# Reading side-chain swaps in a minibinder for a Paenibacillus LXG protein

The target is an LXG domain-containing protein from Paenibacillus.

Target sequence: MSSLIVIARNLNDSLTDYTTIHDGIFKKTLRKTVPIPFLFKAINFQELEQKLQTVHNDLSRYKTQVNDIRQSGSEDINKCNIFIEYVDKLIYAVQLLQGITRNLFLKSQGDNTYKLSEHTELVKRYETAVDAYYSLGDKMNSVFS

Starting minibinder: MKKKKYYFKFDYAIMKVQFYFMQLIFFLDMEEDDDVDEEDEELLEEEYKSLKSKVKELYEELKNSGNPEDYEDVIEFAKKMLKKLDEILEEQ

Computed backbone of the complex, before any changes:
């Protein structure tokens, strides 16, 4: 099994961690109504932010590993380029989600010192960032399946 | 049989509706704050309109897809969000 395939598996595990964190931040309440203050109280935003930092660190490590492989010429350069493009966009999305999570933490503590306009801009950028890495998902599956 | 170990795609519609729902909840919670100034009130109205547009687009996309039955829960939830957003925007 190639080292690039192993790194791609690790990236997929980190993607699973990220989607789990996203679900945790935004809670699965589609089927039930929950009072807003109770919803924010029930979410441990500090723990979720720490998990996001771990995901961020792991993604950065994978990017470095694949960049080293690309420079060595030991693997298909097209696969390396696609991997790096995907992980770059995912790292950016994770960074934005960390910012959103920090704002949600502050709100859960009754701290409204952040600006609403800055938060809404961050949310808009995050939505765009998610679209960006998602659009590369089929190409990643094609290359690494 | 066994699911793939590495799959770089997920249920995007579910992720989107969760994200839009939290935005709605966040804005509703902010509006209950008595200290919301006029500038923030104008921004919230713009955000409700934008959110309604996004939820409506997702609803239409899923309802008109080749497999709307796979998304019944998401479609129903989006309808509830649109009804709430309509009520919010009609309150002047």
């Amino acid at each position: 099994m190639s080292s690039l395939i192993v790194i791609a598996r690790n990236l997929n595990d980190s993607l699973t961690d990220y989607t789990t964190i996203h679900d945790g931040i935004f809670k699965k309440t589609l089927r039930k109504t929950v009072p807003i203050p109770f919803l924010f109280k029930a979410i441990n935003f500090q723990e979720l932010e720490q998990k996001l930092q771990t995901v961020h660190n792991d993604l950065s490590r994978y990017k470095t590993q694949v960049n080293d492989i690309r420079q060595s010429g030991s693997e298909d350069i097209n696969k390396c380029n696609i991997f790096i493009e995907y992980v770059d966009k995912l790292i950016y999305a994770v960074q934005l989600l960390q910012g959103i999570t920090r704002n949600l933490f502050l709100k859960s503590q009754g701290d409204n010192t952040y600006k609403l306009s800055e938060h809404t801009e961050l949310v808009k950028r995050y939505e765009t960032a998610v679209d960006a890495y998602y659009s590369l998902g089929d190409k990643m599956n094609s290359v690494f399946s | 049989m066994k699911k793939k170990k590495y799959y770089f795609k997920f249920d995007y519609a579910i992720m989107k509706v969760q994200f839009y729902f939290m935005q709605l909840i966040f804005f509703l919670d902010m509006e209950e704050d008595d200290d919301v100034d006029e500038e923030d009130e104008e921004l919230l109205e713009e955000e409700y309109k934008s959110l309604k547009s996004k939820v409506k687009e997702l609803y239409e996309e899923l309802k008109n897809s080749g497999n709307p039955e796979d998304y019944e829960d998401v479609i129903e939830f989006a309808k509830k969000m649109l009804k709430k957003l309509d009520e919010i925007l009609e309150e002047q």

Every structure and binding outcome here is a computer prediction, not a measurement.

## 1. Candidate M15T

Relative to the starting design, our first reference, does M15T bind more tightly or more loosely?

Prediction: More loosely. On the binder's first helix, Met15 reaches the target's Tyr18, His22 and Val130, whereas threonine keeps only His22. The short, branched side chain probably cannot span this patch. The reference stays.

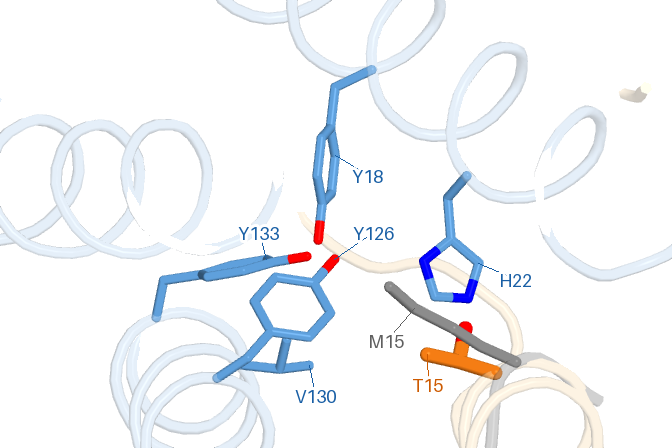
M15T near target Tyr18, His22 and Val130, with the old side chain gray, the new one orange and target residues blue. Here and below, any dashes link polar atoms that lie close in one sampled model; the text counts only contacts that most of the models share.

## 2. Candidate Y7N

How would you describe the impact of Y7N on binding?

Prediction: Negligible, most likely. This binder loop residue hydrogen-bonds to target Asn12 through its backbone, which asparagine can do equally well. An added hydrogen bond to target Asn141 brings no clear benefit, and the swap is dropped.

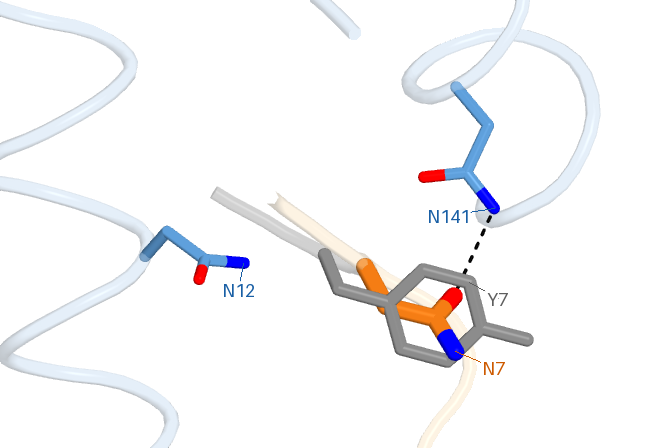
Y7N with target Asn12 and Asn141.

## 3. Candidate F10W

How does F10W alter the interaction with the target?

Prediction: It diminishes it. Phe10, early in the binder's first helix, rests against target Thr19, Tyr133 and Tyr134. Tryptophan finds no lasting contact, perhaps because its double ring is too large for the space. Phe10 stays.

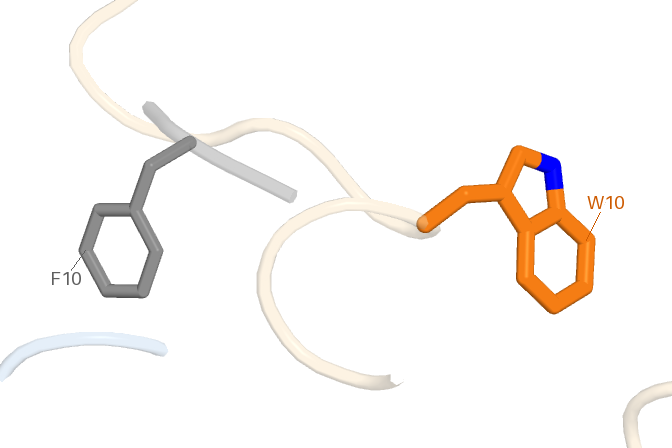
F10W, with the old binder overlaid on the new pose and no target residue near enough to draw.

## 4. Candidate F10L, M15H, V17W, D33Y

Do F10L, M15H, V17W and D33Y together make a tighter or a looser binder?

Prediction: Looser. Binder Leu10 loses target Tyr133 and Tyr134, while His15 gives up target Tyr18 and Val130 and hydrogen-bonds to Asp23. The new Trp17 and Tyr33 reach target Leu30 and Pro37, apparently without compensating. The losses echo candidates 1 and 3, though no one swap can be blamed. The reference holds.

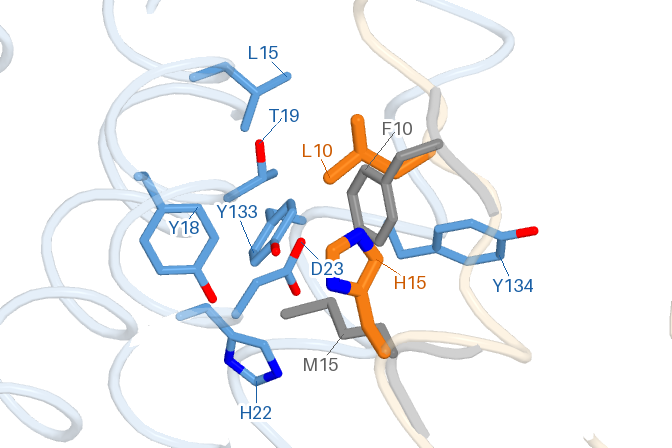
M15H and F10L among target Tyr18, Thr19, His22, Asp23, Tyr133 and Tyr134.

## 5. Candidate Y6Q, Q18N, K54H, F77L

What impact do Y6Q, Q18N, K54H and F77L have on binding?

Prediction: Probably very little. The binder's Tyr6 contacts with target Arg9, Phe144 and Ser145 disappear, as do its Lys54 salt bridge to Glu127 and its Phe77 contact with Leu30. Binder Asn18 gains a hydrogen bond to target Asp23. Either the lost contacts matter little in this pose or the changes cancel. None is kept.

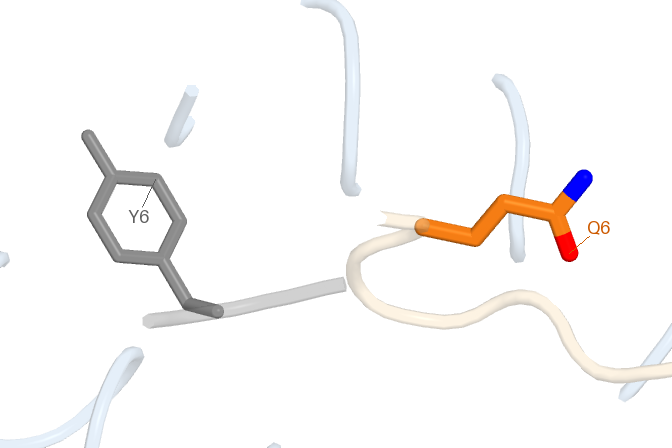
Y6Q, with the old binder superimposed on the new pose and no target residue in drawing range.

## 6. Candidate V17A, Q18S, M22G, D29E

How do V17A, Q18S, M22G and D29E alter the interaction?

Prediction: They leave it essentially unaltered. Along the binder's first helix, Ser18 gains a hydrogen bond to target Asp23, while Ala17 and Gly22 retreat from target Leu30 and Phe26. Glu29 loses the salt bridge that aspartate makes with target Lys107. Gains and losses may balance, and the reference stays.

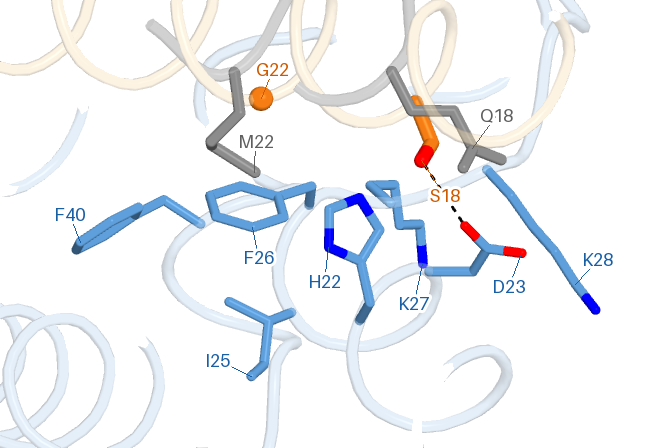
Q18S and M22G near target His22, Asp23, Phe26 and Lys27.

## 7. Candidate Y12F

Is Y12F a tighter or a looser binder than the reference?

Prediction: Neither; expected affinity is about the same. Removing the hydroxyl from binder Tyr12 costs a hydrogen bond to target Asp131, but the ring still lies against Val130 and Tyr134. That hydrogen bond seems dispensable, though the swap is not adopted.

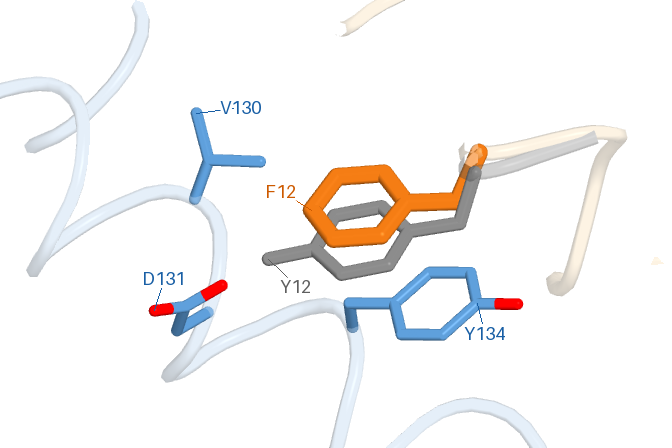
Y12F beside target Val130, Asp131 and Tyr134.

## 8. Candidate Y6W, Y20F, L44P, K54T

How would you describe the impact of Y6W, Y20F, L44P and K54T?

Prediction: Strongly negative, most likely. No reliable bound arrangement emerges, so new contacts cannot be read. Binder Tyr20 and Lys54 lose the groups that bond to target Glu127, and Trp6 enlarges a loop residue. Proline could also disrupt the binder's second helix, where Leu44 meets target Leu116. The cause is unresolved, and all four are discarded.

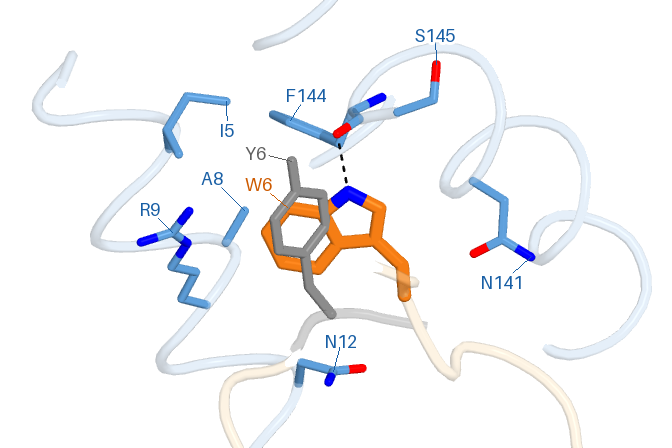
Y6W with target Ala8, Arg9, Asn12, Phe144 and Ser145.

## 9. Candidate F19L

How does F19L alter the interaction?

Prediction: It enhances it. In the middle of the binder's first helix, leucine touches the same target residues as phenylalanine: Phe26, Val123, Tyr126 and Glu127. Those contacts alone do not explain the gain. A smaller hydrophobic group may let the helix settle better, as a new hydrogen bond from binder Gln18 to target His22 suggests. This candidate becomes the reference.

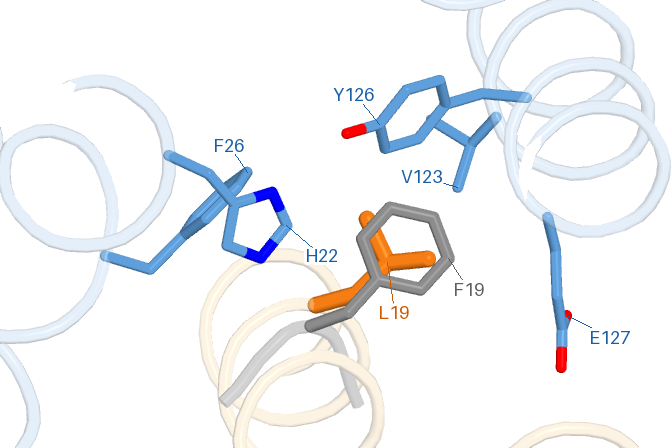
F19L among target His22, Phe26, Val123, Tyr126 and Glu127.

## 10. Candidate K5F, Q18S, M22G, F77L

Do K5F, Q18S, M22G and F77L make a tighter or a looser binder?

Prediction: Tighter. Binder Ser18 keeps glutamine's hydrogen bond to target Asp23, loses the one to His22 and nestles against Lys27. Gly22 sheds methionine's packing against target Phe26, Phe40 and Leu104. Phe5, in the loop, only grazes target Asn12, and Leu77 loosens its contact with target Leu30.

The contacts offer no clear explanation, and three of these swaps appear in earlier neutral candidates, so context may matter. All four enter the reference.

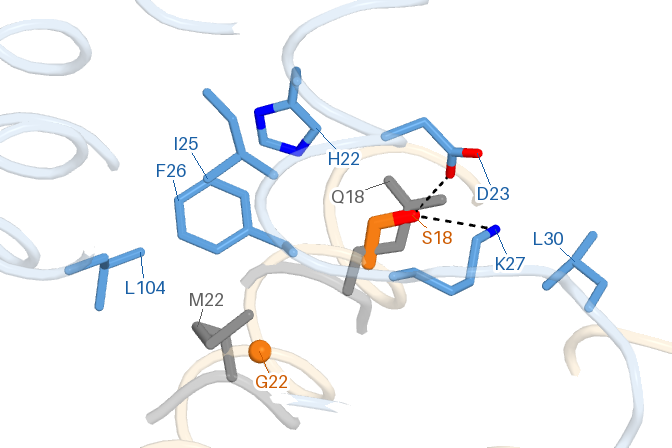
Q18S and M22G with target His22, Asp23, Phe26, Lys27 and Leu104.

## 11. Candidate F21Q

What impact does F21Q have on binding?

Prediction: Negligible, most likely. Glutamine lies against target Lys27 just as binder Phe21 does, suggesting that this helix position does not need a ring. The reference is unchanged.

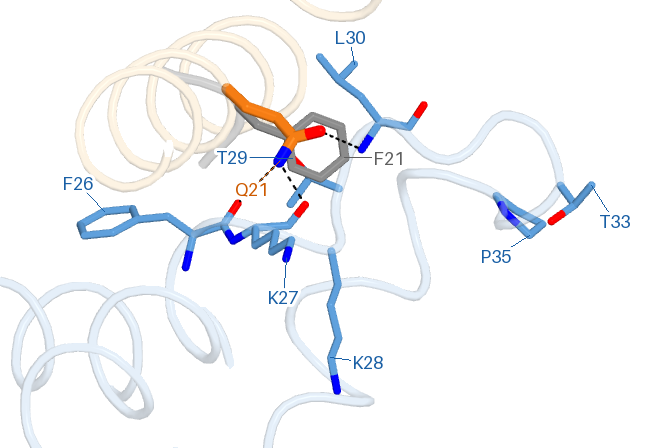
F21Q near target Phe26, Lys27 and Leu30.

## 12. Candidate F8Y

How does F8Y alter the interaction?

Prediction: It enhances it. Phe8, in the binder's loop, fills a largely hydrophobic site formed by target Ala8, Leu11, Asn12, Tyr86 and Met140. Tyr8 makes no lasting contact. Instead the pose shifts, and binder Tyr6 takes over the site and hydrogen-bonds to the backbone of target Ala8. Binder Phe5 adds a backbone hydrogen bond to target Asn12.

The benefit probably comes from this rearrangement, despite a lost salt bridge between binder Lys9 and target Asp138. F8Y joins the reference.

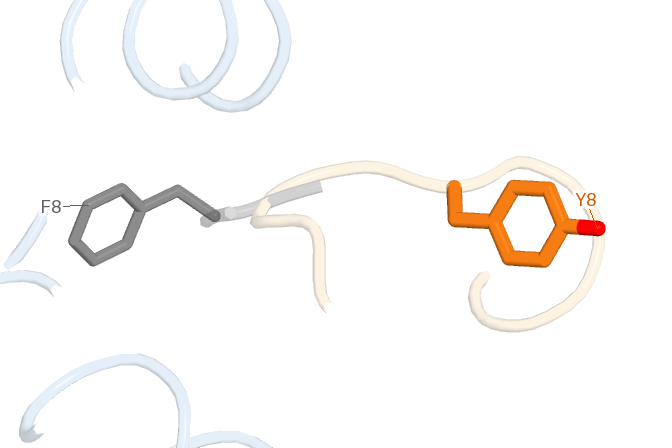
F8Y, with the old binder overlaid on the new pose and no target residue close enough to show.

## 13. Candidate K4R, I14L, K16Q, F26E

With K4R, I14L, K16Q and F26E, is binding tighter or looser?

Prediction: Looser. Binder Gln16 loses lysine's salt bridges to target Glu127 and Asp131. Glu26 hydrogen-bonds to target His119 but abandons phenylalanine's packing against Leu104, Lys107, Tyr114 and Leu116. Either loss could outweigh Leu14's new contact with target Lys27, while Arg4 remains peripheral. The reference stays.

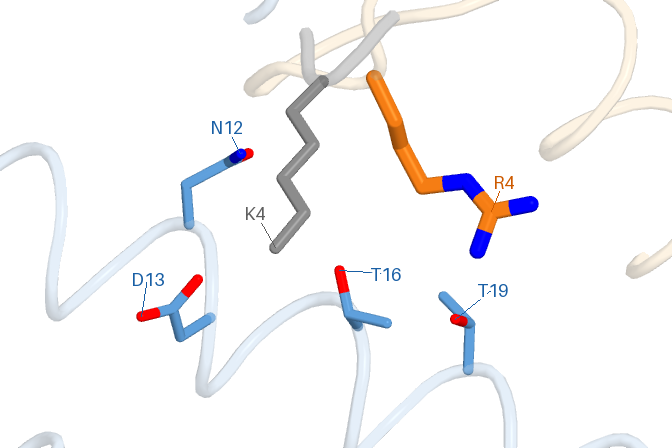
K4R near target Asn12, Asp13, Thr16 and Thr19.

## 14. Candidate L77V

How would you describe the impact of L77V?

Prediction: Probably negligible. On the binder's third helix, valine picks up a contact with target Leu30 that leucine lacks. This edge of the interface seems to contribute little, and Leu77 remains.

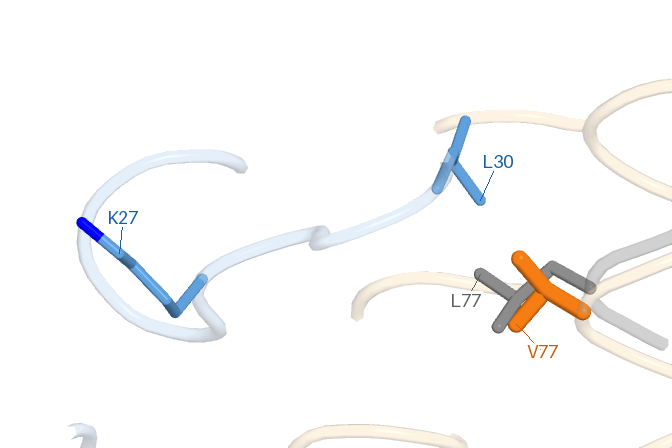
L77V with target Lys27 and Leu30.

## 15. Candidate K4I, Q23T, F27L, D29K

How do K4I, Q23T, F27L and D29K alter the interaction?

Prediction: They diminish it. Binder Thr23 loses glutamine's hydrogen bond to target His119, and Leu27 gives up most of the ring's packing against Leu116 and Thr120. Lys29 reverses the charge that pairs with target Lys107. Ile4 reaches target Ile5, but the pose shifts and binder Tyr6 loses its hold on Ala8 and Leu11. Any of these losses could contribute, and the reference stands.

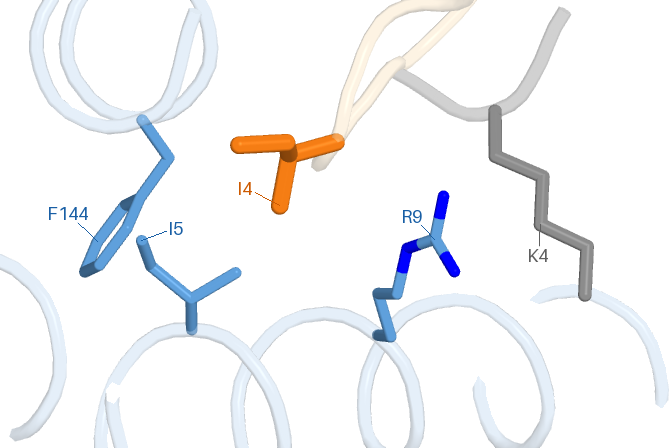
K4I near target Ile5, Arg9 and Phe144, with the old binder laid over the new pose.

## 16. Candidate Y6R, D11N, I25F, D33R

Do Y6R, D11N, I25F and D33R give a tighter or a looser binder?

Prediction: Looser. Charged Arg6 leaves the site that binder Tyr6 fills, and the pose shifts, with Tyr8 moving onto target Tyr86 and Met140. Binder Arg33 brings a like charge near target Lys107, and Asn11 makes no lasting contact. Phe25's new packing against target Leu39 and Phe40 apparently cannot make up the difference. Nothing is kept.

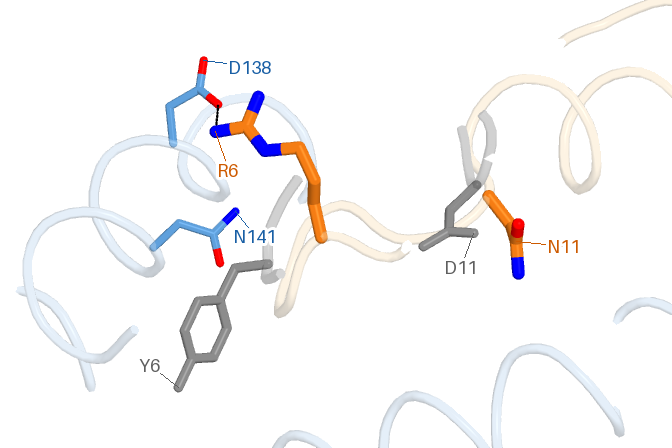
Y6R and D11N near target Asp138 and Asn141, with the old binder superimposed on the new pose.

## 17. Candidate Y6H

What impact does Y6H have on binding?

Prediction: Negative, most likely. Binder His6 only brushes target Asn141, losing tyrosine's extensive packing and its hydrogen bond to Ala8, and the pose shifts. The smaller, more polar ring probably cannot fill the site. Replacing Tyr6 is tolerated in candidate 5, but there Phe8 is the residue occupying it. Tyr6 stays.

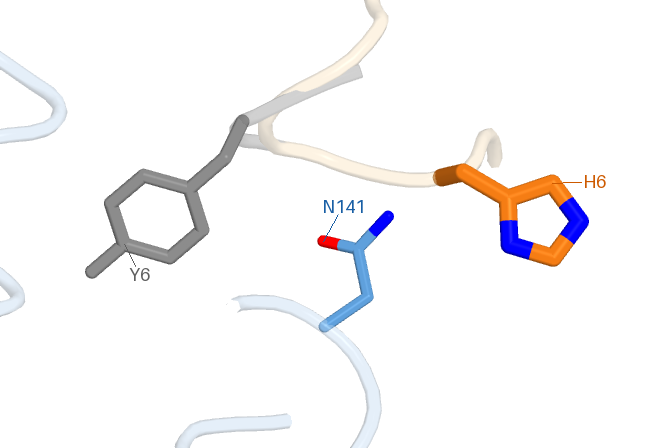
Y6H with target Asn141, the old binder overlaid on the new pose.

## 18. Candidate K16M, L19F, F27Y, L44F

How do K16M, L19F, F27Y and L44F alter the interaction?

Prediction: They greatly diminish it. Binder Met16 cannot form salt bridges with target Glu127 and Asp131, and Tyr27 loses target Leu116 and most contact with Thr120. Phe44 still meets target Leu116, while Phe19 undoes the favorable swap of candidate 9. The pose shifts, and binder Tyr8 replaces Tyr6 at target Ala8 and Leu11. Added bulk and lost charge may both contribute. The reference is retained.

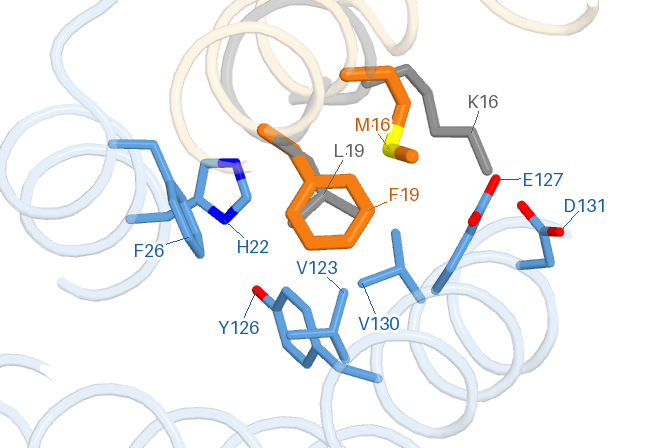
L19F and K16M among target Phe26, Val123, Tyr126, Glu127 and Asp131.

## What the predictions favor

The best design is candidate 12, carrying K5F, F8Y, Q18S, F19L, M22G and F77L. It is predicted to bind far better than the start, with a confidently modelled interface.

Final sequence: MKKKFYYYKFDYAIMKVSLYFGQLIFFLDMEEDDDVDEEDEELLEEEYKSLKSKVKELYEELKNSGNPEDYEDVIELAKKMLKKLDEILEEQ

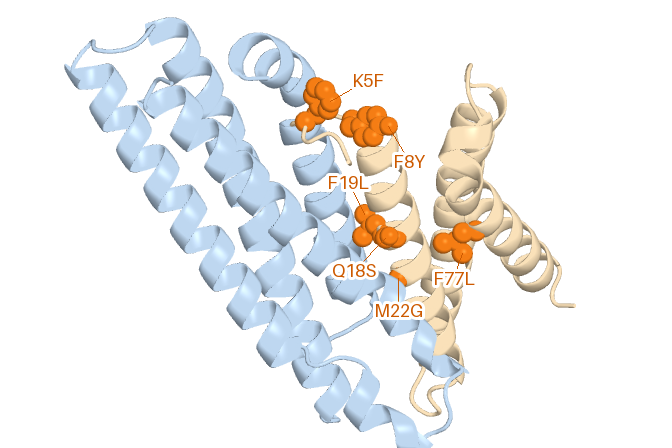
The final complex, with the target pale blue, the binder pale orange and side chains changed from the start as orange spheres.

The predictions favor an aromatic anchor in the target site around Leu11, Tyr86 and Met140. In the final pose, binder Tyr6 supplies it, supported by loop backbone hydrogen bonds to target Asn12 and Asn141. Along the binder's first helix, they favor a long, flexible Met15 against target Tyr18, His22 and Val130, and leucine over phenylalanine at binder position 19.

Evidence for the remaining contacts comes from combined swaps and is less certain. It favors hydrophobic binder Phe26, Phe27 and Leu44 around target Leu116, and Gln23 bonding to target His119. It also favors complementary charges, with binder Lys16 facing target Glu127 and Asp131, and binder Asp29 facing target Lys107. Binder positions 21 and 77 look more forgiving, as does the hydroxyl of Tyr12.

The predictions argue against shortening Met15, replacing Tyr6 with a more polar residue once it is the anchor, or putting tryptophan at position 10 in the starting pose. More tentatively, they discourage positive charge near target Lys107 and proline in the binder's second helix.